# Nanobody variants against 5-carboxymethyl-2-hydroxymuconate delta isomerase

The target is 5-carboxymethyl-2-hydroxymuconate delta isomerase from *Aliicoccus persicus*.

Target sequence: MPHLYIEYTDNLDIDITRLLSVSQKALLEFPDIIPVGGLRIRAVKHTDYIIADGQANDGFVHLILKLGAGRTDQVKDEITQHLFDAVSNALDEIFDSQSIALSLELHEFTHPTLKRNNIHARFKK

Starting nanobody, numbered sequentially: QVQLVESGGGLVQAGGSLRLSCAASGFTISKNYMAWYRQAPGKEREWVAAIGGRSGFTKYADSVKGRFTISRDNAKNTVYLQMNSLKPEDTAVYYCYVVLGRRYWGQGTQVTVSA

Modelled complex:
Amino acid sequence: MPHLYIEYTDNLDIDITRLLSVSQKALLEFPDIIPVGGLRIRAVKHTDYIIADGQANDGFVHLILKLGAGRTDQVKDEITQHLFDAVSNALDEIFDSQSIALSLELHEFTHPTLKRNNIHARFKK
Amino acid sequence: QVQLVESGGGLVQAGGSLRLSCAASGFTISKNYMAWYRQAPGKEREWVAAIGGRSGFTKYADSVKGRFTISRDNAKNTVYLQMNSLKPEDTAVYYCYVVLGRRYWGQGTQVTVSA
Repeated sequence: MPHLYIEYTDNLDIDITRLLSVSQKALLEFPDIIPVGGLRIRAVKHTDYIIADGQANDGFVHLILKLGAGRTDQVKDEITQHLFDAVSNALDEIFDSQSIALSLELHEFTHPTLKRNNIHARFKK
Repeated sequence: QVQLVESGGGLVQAGGSLRLSCAASGFTISKNYMAWYRQAPGKEREWVAAIGGRSGFTKYADSVKGRFTISRDNAKNTVYLQMNSLKPEDTAVYYCYVVLGRRYWGQGTQVTVSA
């Protein structure tokens, strides 16, 4: 069950709609891992934060990808590296003009998930 | 046009070394995750090694760890696979790989390791 959380600071000049679209496209390139009807991406803008020593106008973008367990390390590395590259490439202009940290972490569900999802029906043919 | 062109394969005796090259065009290797795969006769294509685009992080299949090294030259837009201590079981066609909207494969380069 793929969930992506994009957390970012409000001091970055980010086109968040574009970042959501870039992330969606990157993840959907892995259909064996990411069923389209199960993918949920959201962004959370932070207005209260402190970064590093608090003395500059630093910002961050932090990605949390949550997947079901059971994939090999190679598969996990490929999808996380690809997502990181896609988001990083989309942020090139921000990295050129602002002080920013980008990070990504992968979490696997360690206990079975419960699901009821009729979105899948739109993609069965 | 995305293209991947492998070279550097050949015949080598067991214990020998080869360096494979993957010349990339149509995209920037330092911005994209890339990998080497191989396929022996009658077997499925298997992953060998990978290098992260932005991160540069390298990873290897257990069967080649310590013997193979993936690297790149960003100025030449080329990824390398240094293969040392080669064994007959390393005999395969070696493919370069990238995901950019879809999966791209090179034509492959043959590596043959004689006993």

All structures and outcomes here reflect a structure prediction model's assessment of the interface, not laboratory measurement.

## Tyrosine in place of Ser55

In the starting design, the initial reference, CDR2 residue Ser55 hydrogen-bonds to target Gln81. With tyrosine here, the variant scores far below the reference. The model cannot place it reliably, perhaps because the ring is too bulky for this site.

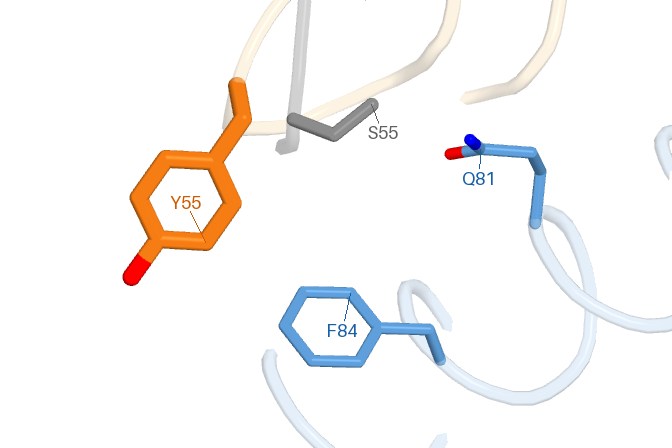
Tyrosine replacing Ser55 near target Gln81 and Phe84, overlaid on the reference pose, with the old side chain gray, the new orange and target residues blue. The close-ups each come from a single predicted structure, whose polar contacts are dashed; the discussion ignores those that don't recur across predictions.

## Isoleucine in place of Gly53, glutamate in place of Gly101, lysine in place of Arg103

The backbones of Gly53 (CDR2) and Gly101 (CDR3) hydrogen-bond to target Asp85 and Glu29, respectively, and Arg103 bonds to the Glu29 backbone. The combination is computed to be strongly unfavorable. No dependable pose emerges. Crowding at position 53 or repulsion between the new glutamate and Glu29 could contribute, but the substitutions cannot be separated.

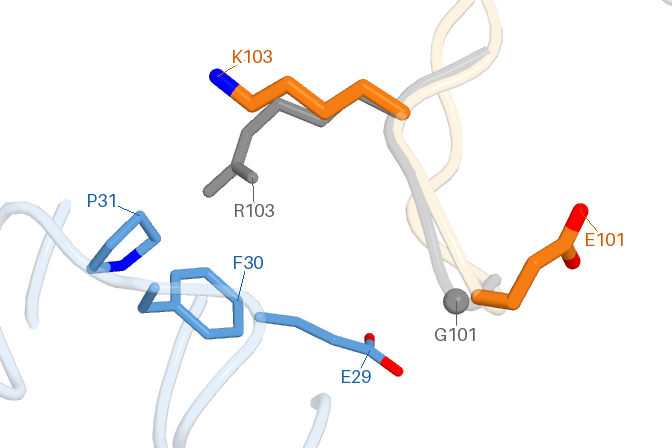
Binder Glu101 and Lys103 near target Glu29, Phe30 and Pro31, overlaid on the reference pose.

## Glycine in place of Arg102

Arg102, in CDR3, makes no consistent contact with the target. Glycine comes out ahead in the prediction, and the variant becomes the reference. The Gly102 backbone hydrogen-bonds to target Glu29, although binder Arg54 stops packing against target Asn89. Glycine's flexibility may let the loop turn its backbone toward the carboxylate.

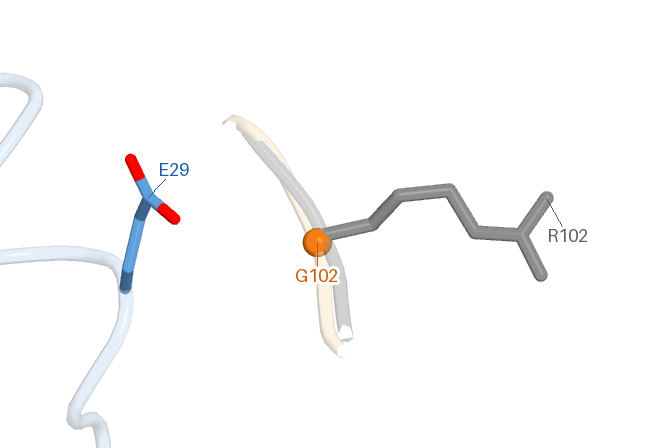
Glycine replacing Arg102, with target Glu29.

## Phenylalanine in place of Val99

Val99 of CDR3 rests against target Phe30, Glu78 and His82. Phenylalanine is predicted to be highly deleterious. It reaches Phe30 and His82 but not Glu78. Despite gains elsewhere, including a salt bridge from binder Arg103 to Glu78, binder Lys31 loses its contacts with target Asn89 and Asp92. The large ring may shift the whole nanobody.

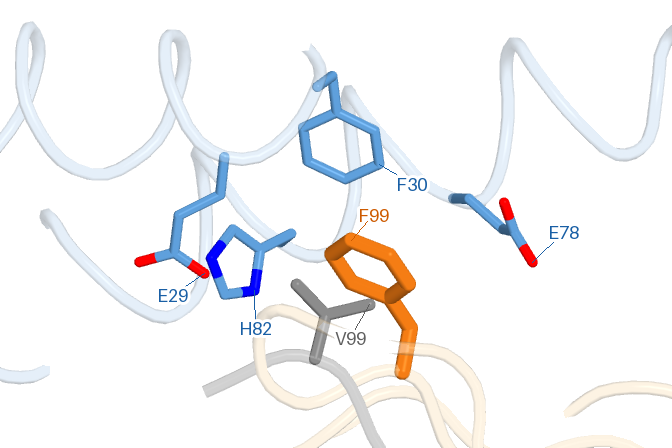
Phenylalanine replacing Val99, with target Glu29, Phe30, Glu78 and His82.

## Arginine in place of Tyr97, asparagine in place of Val99, histidine in place of Gly101

Within CDR3, Tyr97 packs and hydrogen-bonds with target Glu78, Val99 contacts Phe30, Glu78 and His82, and the Gly101 backbone bonds to Glu29. This variant falls far behind in the prediction. Its placement is uncertain, possibly because several neighboring contacts are disturbed at once.

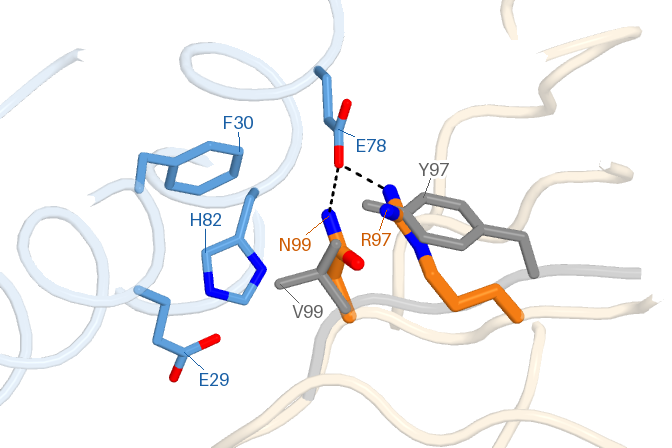
Binder Arg97 and Asn99, with target Glu29, Phe30, Glu78 and His82.

## Tyrosine in place of Asn32, serine in place of Phe57, leucine in place of Val99

Asn32 (CDR1) only grazes target Asp85, Phe57 (CDR2) brushes Gln81, and Val99 sits against Phe30, Glu78 and His82. The variant scores above the reference and replaces it, carrying all three substitutions forward.

Ser57 hydrogen-bonds to Gln81, Leu99 keeps valine's partners, and Tyr32 lies loosely by Asp85 and Asn89. Binder Lys59 now packs against target Asp77 instead of forming a salt bridge. The new hydrogen bond or a snugger aliphatic fit could explain the gain, but neither is isolated.

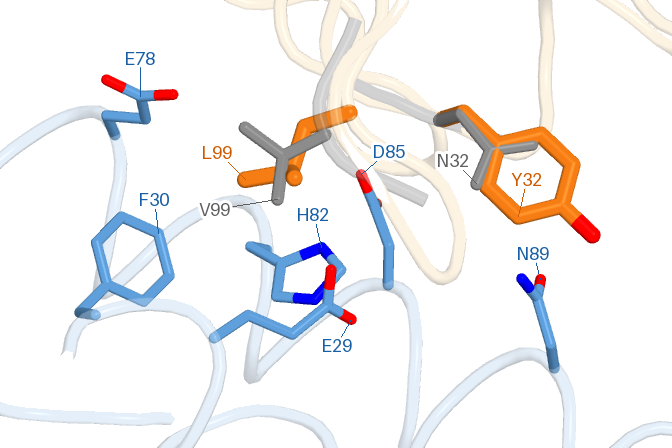
Binder Tyr32 and Leu99, with target Phe30, Glu78, His82, Asp85 and Asn89.

## Serine in place of Arg54

Arg54 of CDR2 lies across target Phe84, Asp85 and Ser88. It hydrogen-bonds to Asn89, bonds to Asp85 through its backbone, and forms a salt bridge with Asp92. Serine is computed to be very unfavorable. It hydrogen-bonds to Asp85 and Ser88, but the packing and the links to Asn89 and Asp92 disappear, as does the bond from binder Ser57 to Gln81. Serine seems too small to cover this helical surface.

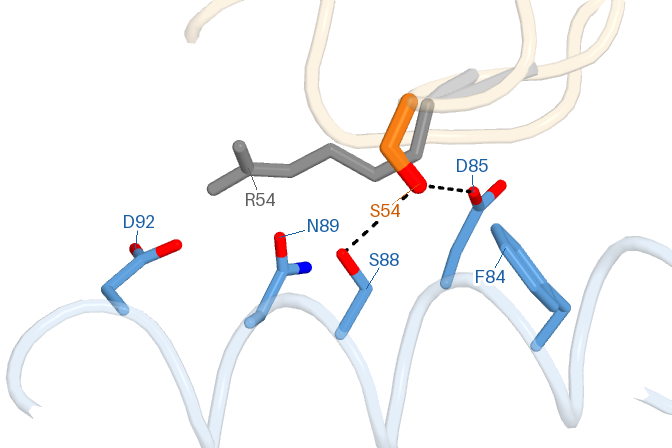
Serine replacing Arg54, with target Phe84, Asp85, Ser88, Asn89 and Asp92.

## Asparagine in place of Leu99

Leu99 nestles against target Phe30, Glu78 and His82. Asparagine puts the variant far behind in the prediction. No reliable pose is found. The side chains are similar in size, which suggests that this site needs a nonpolar surface.

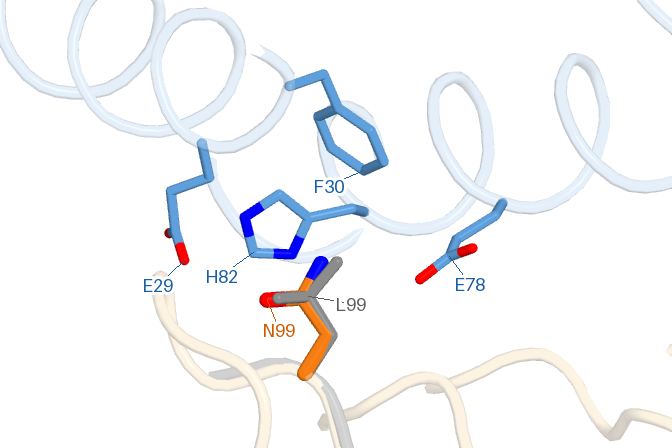
Asparagine replacing Leu99 near target Phe30, Glu78 and His82, overlaid on the reference pose.

## Glutamate in place of Lys31, glutamine in place of Ser57, tyrosine in place of Gly101

Lys31 (CDR1) packs against target Asn89, bonds to it through the backbone, and pairs with Asp92. Ser57 hydrogen-bonds to Gln81, while Gly101 now only skims Glu29 and His82. Together the substitutions are predicted to be strongly deleterious. Glu31 and Tyr101 make only glancing contacts, and Gln57 has no stable partner. Charge reversal near Asp92 is one plausible contributor.

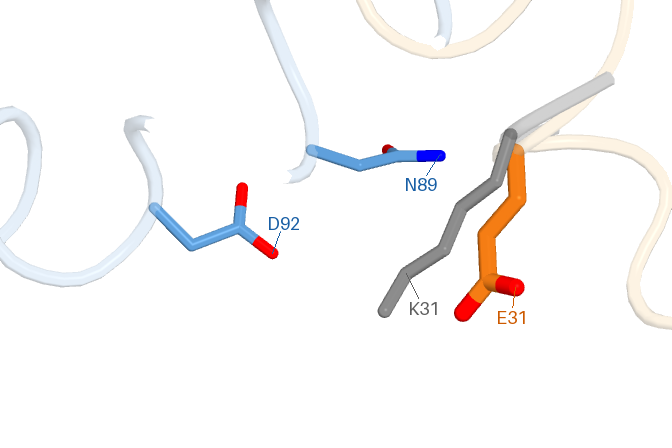
Glutamate replacing Lys31, with target Asn89 and Asp92.

## Lysine in place of Arg54

Arg54 covers target Phe84, Asp85 and Ser88 and makes polar links to Asp85, Asn89 and Asp92. The lysine variant scores far below the reference. Lys54 keeps those polar links but packs against Ser88 and Asn89, leaving Phe84 and Asp85. Binder Tyr33 and Ser55 gain packing, while Lys31 loses its salt bridge and Ser57 its hydrogen bond. Positive charge appears insufficient, and arginine's flat guanidinium group may matter more.

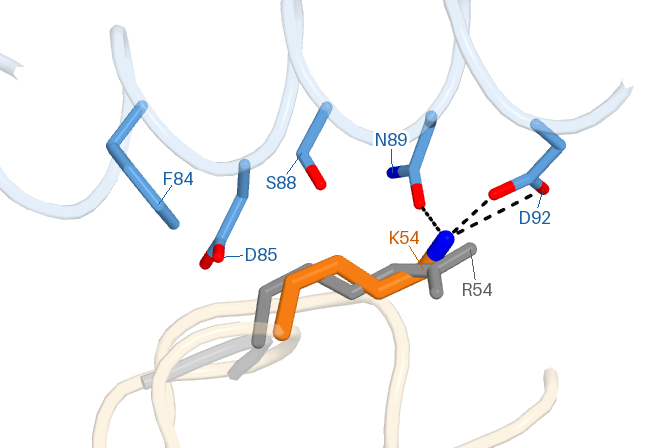
Lysine replacing Arg54, with target Phe84, Asp85, Ser88, Asn89 and Asp92.

## Phenylalanine in place of Tyr97

Tyr97 both packs against and hydrogen-bonds to target Glu78. Removing its hydroxyl is computed to be unfavorable. Phe97 hardly reaches Glu78, which forms a salt bridge with binder Arg103 instead. The hydroxyl probably holds the ring and the glutamate together.

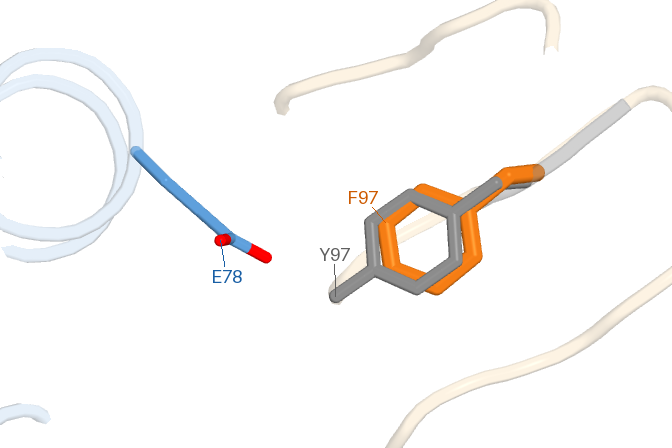
Phenylalanine replacing Tyr97, with target Glu78.

## Lysine in place of Leu99

Leu99 contacts target Phe30, Glu78 and His82. Lysine here is predicted to be severely deleterious. It packs against Phe30 and His82 but misses Glu78, and binder Arg103 loses its bond to the Glu29 backbone. Despite the acidic neighbors, the site seems to prefer a compact aliphatic group.

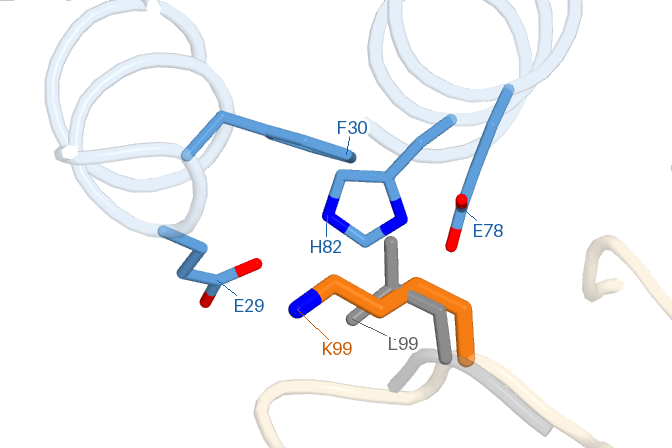
Lysine replacing Leu99, with target Glu29, Phe30, Glu78 and His82.

## Histidine in place of Arg54

Arg54 spans target Phe84, Asp85 and Ser88, with polar links to Asp85, Asn89 and Asp92. With histidine, the variant scores above the reference and takes its place. His54 retains everything except the Asp92 salt bridge, which thus appears dispensable. A flat, polar group able to pack against Phe84 and Asp85 would distinguish histidine and arginine from serine and lysine. The contacts do not explain histidine's edge over arginine.

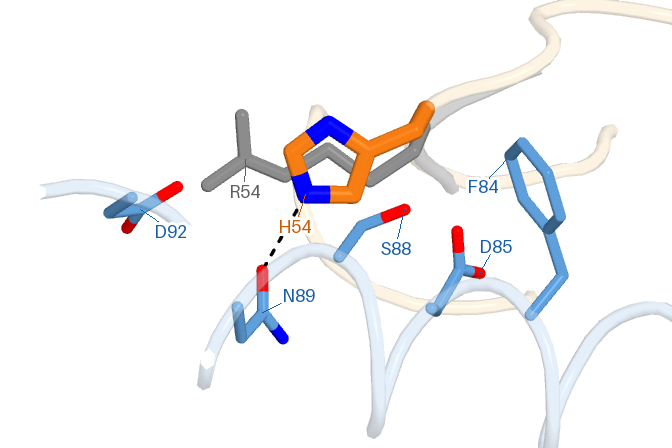
Histidine replacing Arg54, with target Phe84, Asp85, Ser88, Asn89 and Asp92.

## Arginine in place of Ser55

Ser55 hydrogen-bonds to target Gln81. Arginine comes out far behind in the prediction. It finds no lasting partner, and neighboring His54 loses its packing on Phe84 and its backbone bond to Asp85. As with tyrosine, a large side chain probably unseats CDR2.

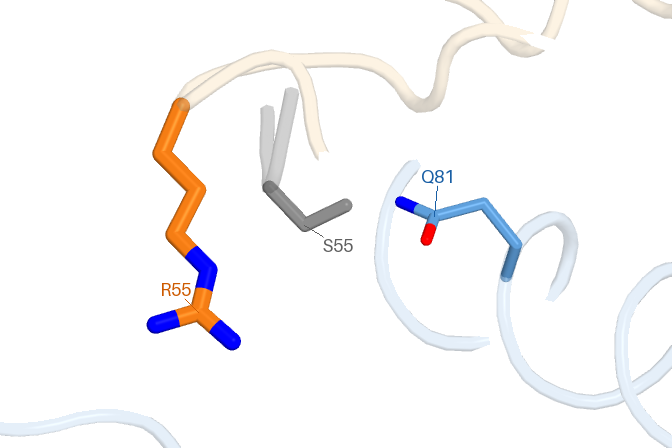
Arginine replacing Ser55, with target Gln81.

## Arginine in place of Tyr97

Tyr97 engages target Glu78 through packing and a hydrogen bond. The arginine variant scores below the reference. Arg97 forms a salt bridge with Glu78 but lacks the packing. Taken with the phenylalanine result, this suggests that the position needs both ring and hydroxyl.

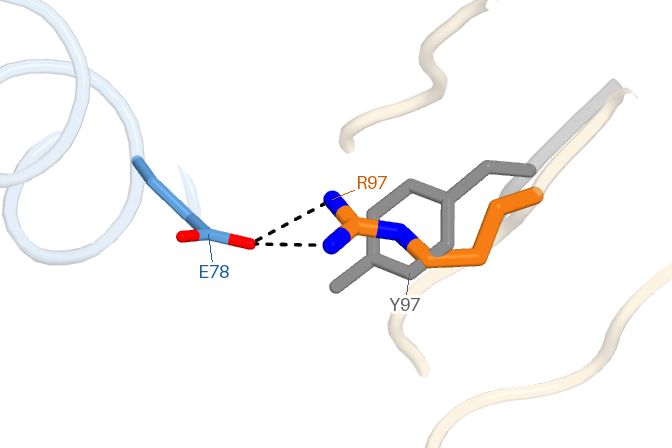
Arginine replacing Tyr97, with target Glu78.

## Asparagine in place of Tyr32, lysine in place of Gly53, arginine in place of Leu100

Tyr32 lightly touches target Asp85 and Asn89, the Gly53 backbone bonds to Asp85, and Leu100 (CDR3) grazes Glu29 and His82. The set is computed to be highly unfavorable. The model settles on no convincing arrangement. Asn32 was accommodated in the starting design, so suspicion falls more on the two long, charged side chains.

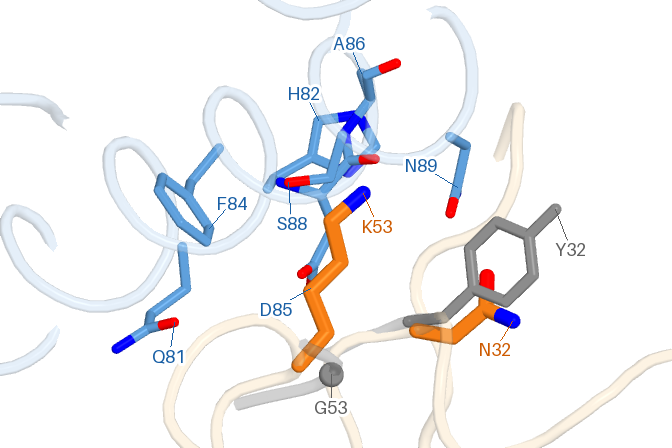
Binder Asn32 and Lys53 near target Phe84, Asp85 and Asn89, overlaid on the reference pose.

## Isoleucine in place of Lys31, valine in place of Tyr33, asparagine in place of Gly53

Lys31 engages target Asn89 and Asp92. Tyr33 (CDR1) packs against Glu78 and Gln81 and, like Gly53, bonds to Asp85 through its backbone. The variant scores far below the reference. Its binding mode is unresolved, and the loss of a charge, the loss of a ring and added bulk could each contribute.

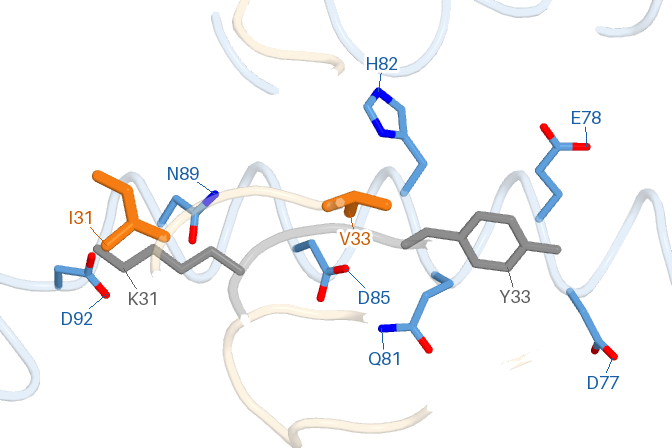
Binder Ile31 and Val33, with target Glu78, Gln81, Asp85, Asn89 and Asp92.

## Proline in place of Lys31

Lys31 offers packing and a backbone hydrogen bond to target Asn89, and a salt bridge to Asp92. The prediction marks proline as strongly deleterious. Pro31 merely brushes Asp85 and Asn89. It lacks lysine's reach and charge and may also distort CDR1.

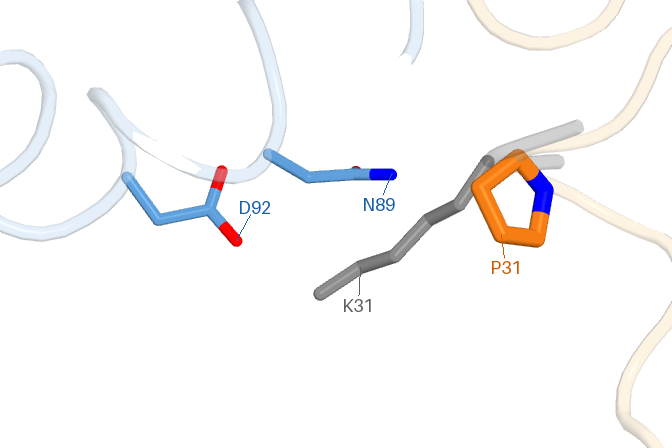
Proline replacing Lys31, with target Asn89 and Asp92.

## Asparagine in place of Gly53, arginine in place of Lys59, asparagine in place of Gly102

The backbones of Gly53 and Gly102 bond to target Asp85 and Glu29, respectively, and Lys59 (CDR2) packs against Asp77. This variant comes out far behind in the prediction. No trustworthy pose results. Every variant replacing Gly53 shares this outcome, hinting at little room there, although each also carries other substitutions.

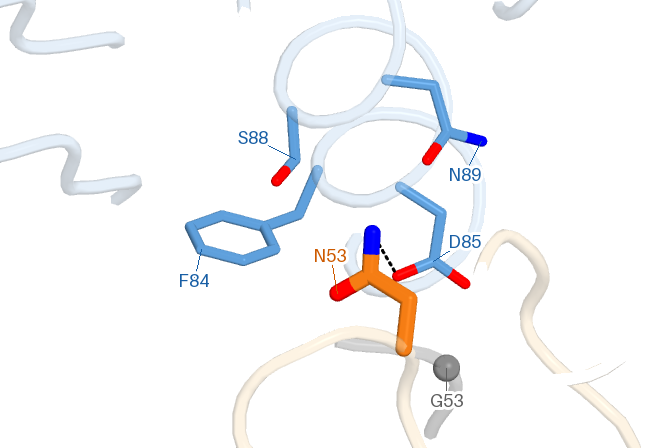
Asparagine replacing Gly53, with target Phe84, Asp85, Ser88 and Asn89.

## The resulting design

The best design carries Tyr32, His54, Ser57, Leu99 and Gly102. It scores far above the starting nanobody, and its interface is predicted with confidence.

Final sequence: QVQLVESGGGLVQAGGSLRLSCAASGFTISKYYMAWYRQAPGKEREWVAAIGGHSGSTKYADSVKGRFTISRDNAKNTVYLQMNSLKPEDTAVYYCYVLLGGRYWGQGTQVTVSA

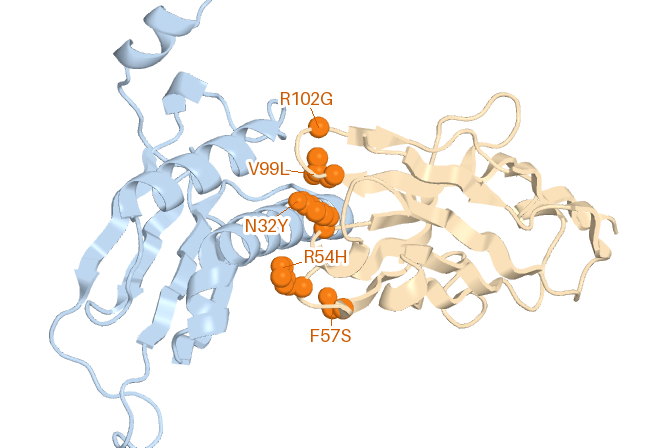
The final complex, with the target pale blue, the binder pale orange and side chains that differ from the start as orange spheres.

## What the predictions favor

The predictions favor a binder that fits closely along the target's acidic helix from Gln74 to Asp92 and reaches Glu29 and Phe30. In CDR2, they prefer a flat, polar side chain at 54 against target Phe84, Asp85 and Ser88, with histidine the best of those tried. Small serines at 55 and 57 bond to Gln81, and glycine at 53 appears to let the backbone approach Asp85.

In CDR3, position 97 suits tyrosine, for packing and hydrogen bonding with Glu78. Position 99 suits leucine or valine against Phe30, Glu78 and His82, and glycine at 102 presents its backbone to Glu29. In CDR1, Lys31 reaches Asn89 and Asp92, while Tyr33 covers Glu78 and Gln81. Framework Tyr37 and Trp47 contact Gln74 but remain untested.

The predictions disfavor bulk at 55, phenylalanine or polar side chains at 99, serine or lysine at 54, proline at 31 and, less certainly, any side chain at 53. Although the target surface is acidic, every variant that introduces a lysine or arginine scores below its reference, so shape and well-placed hydrogen bonds appear to count for more than added positive charge.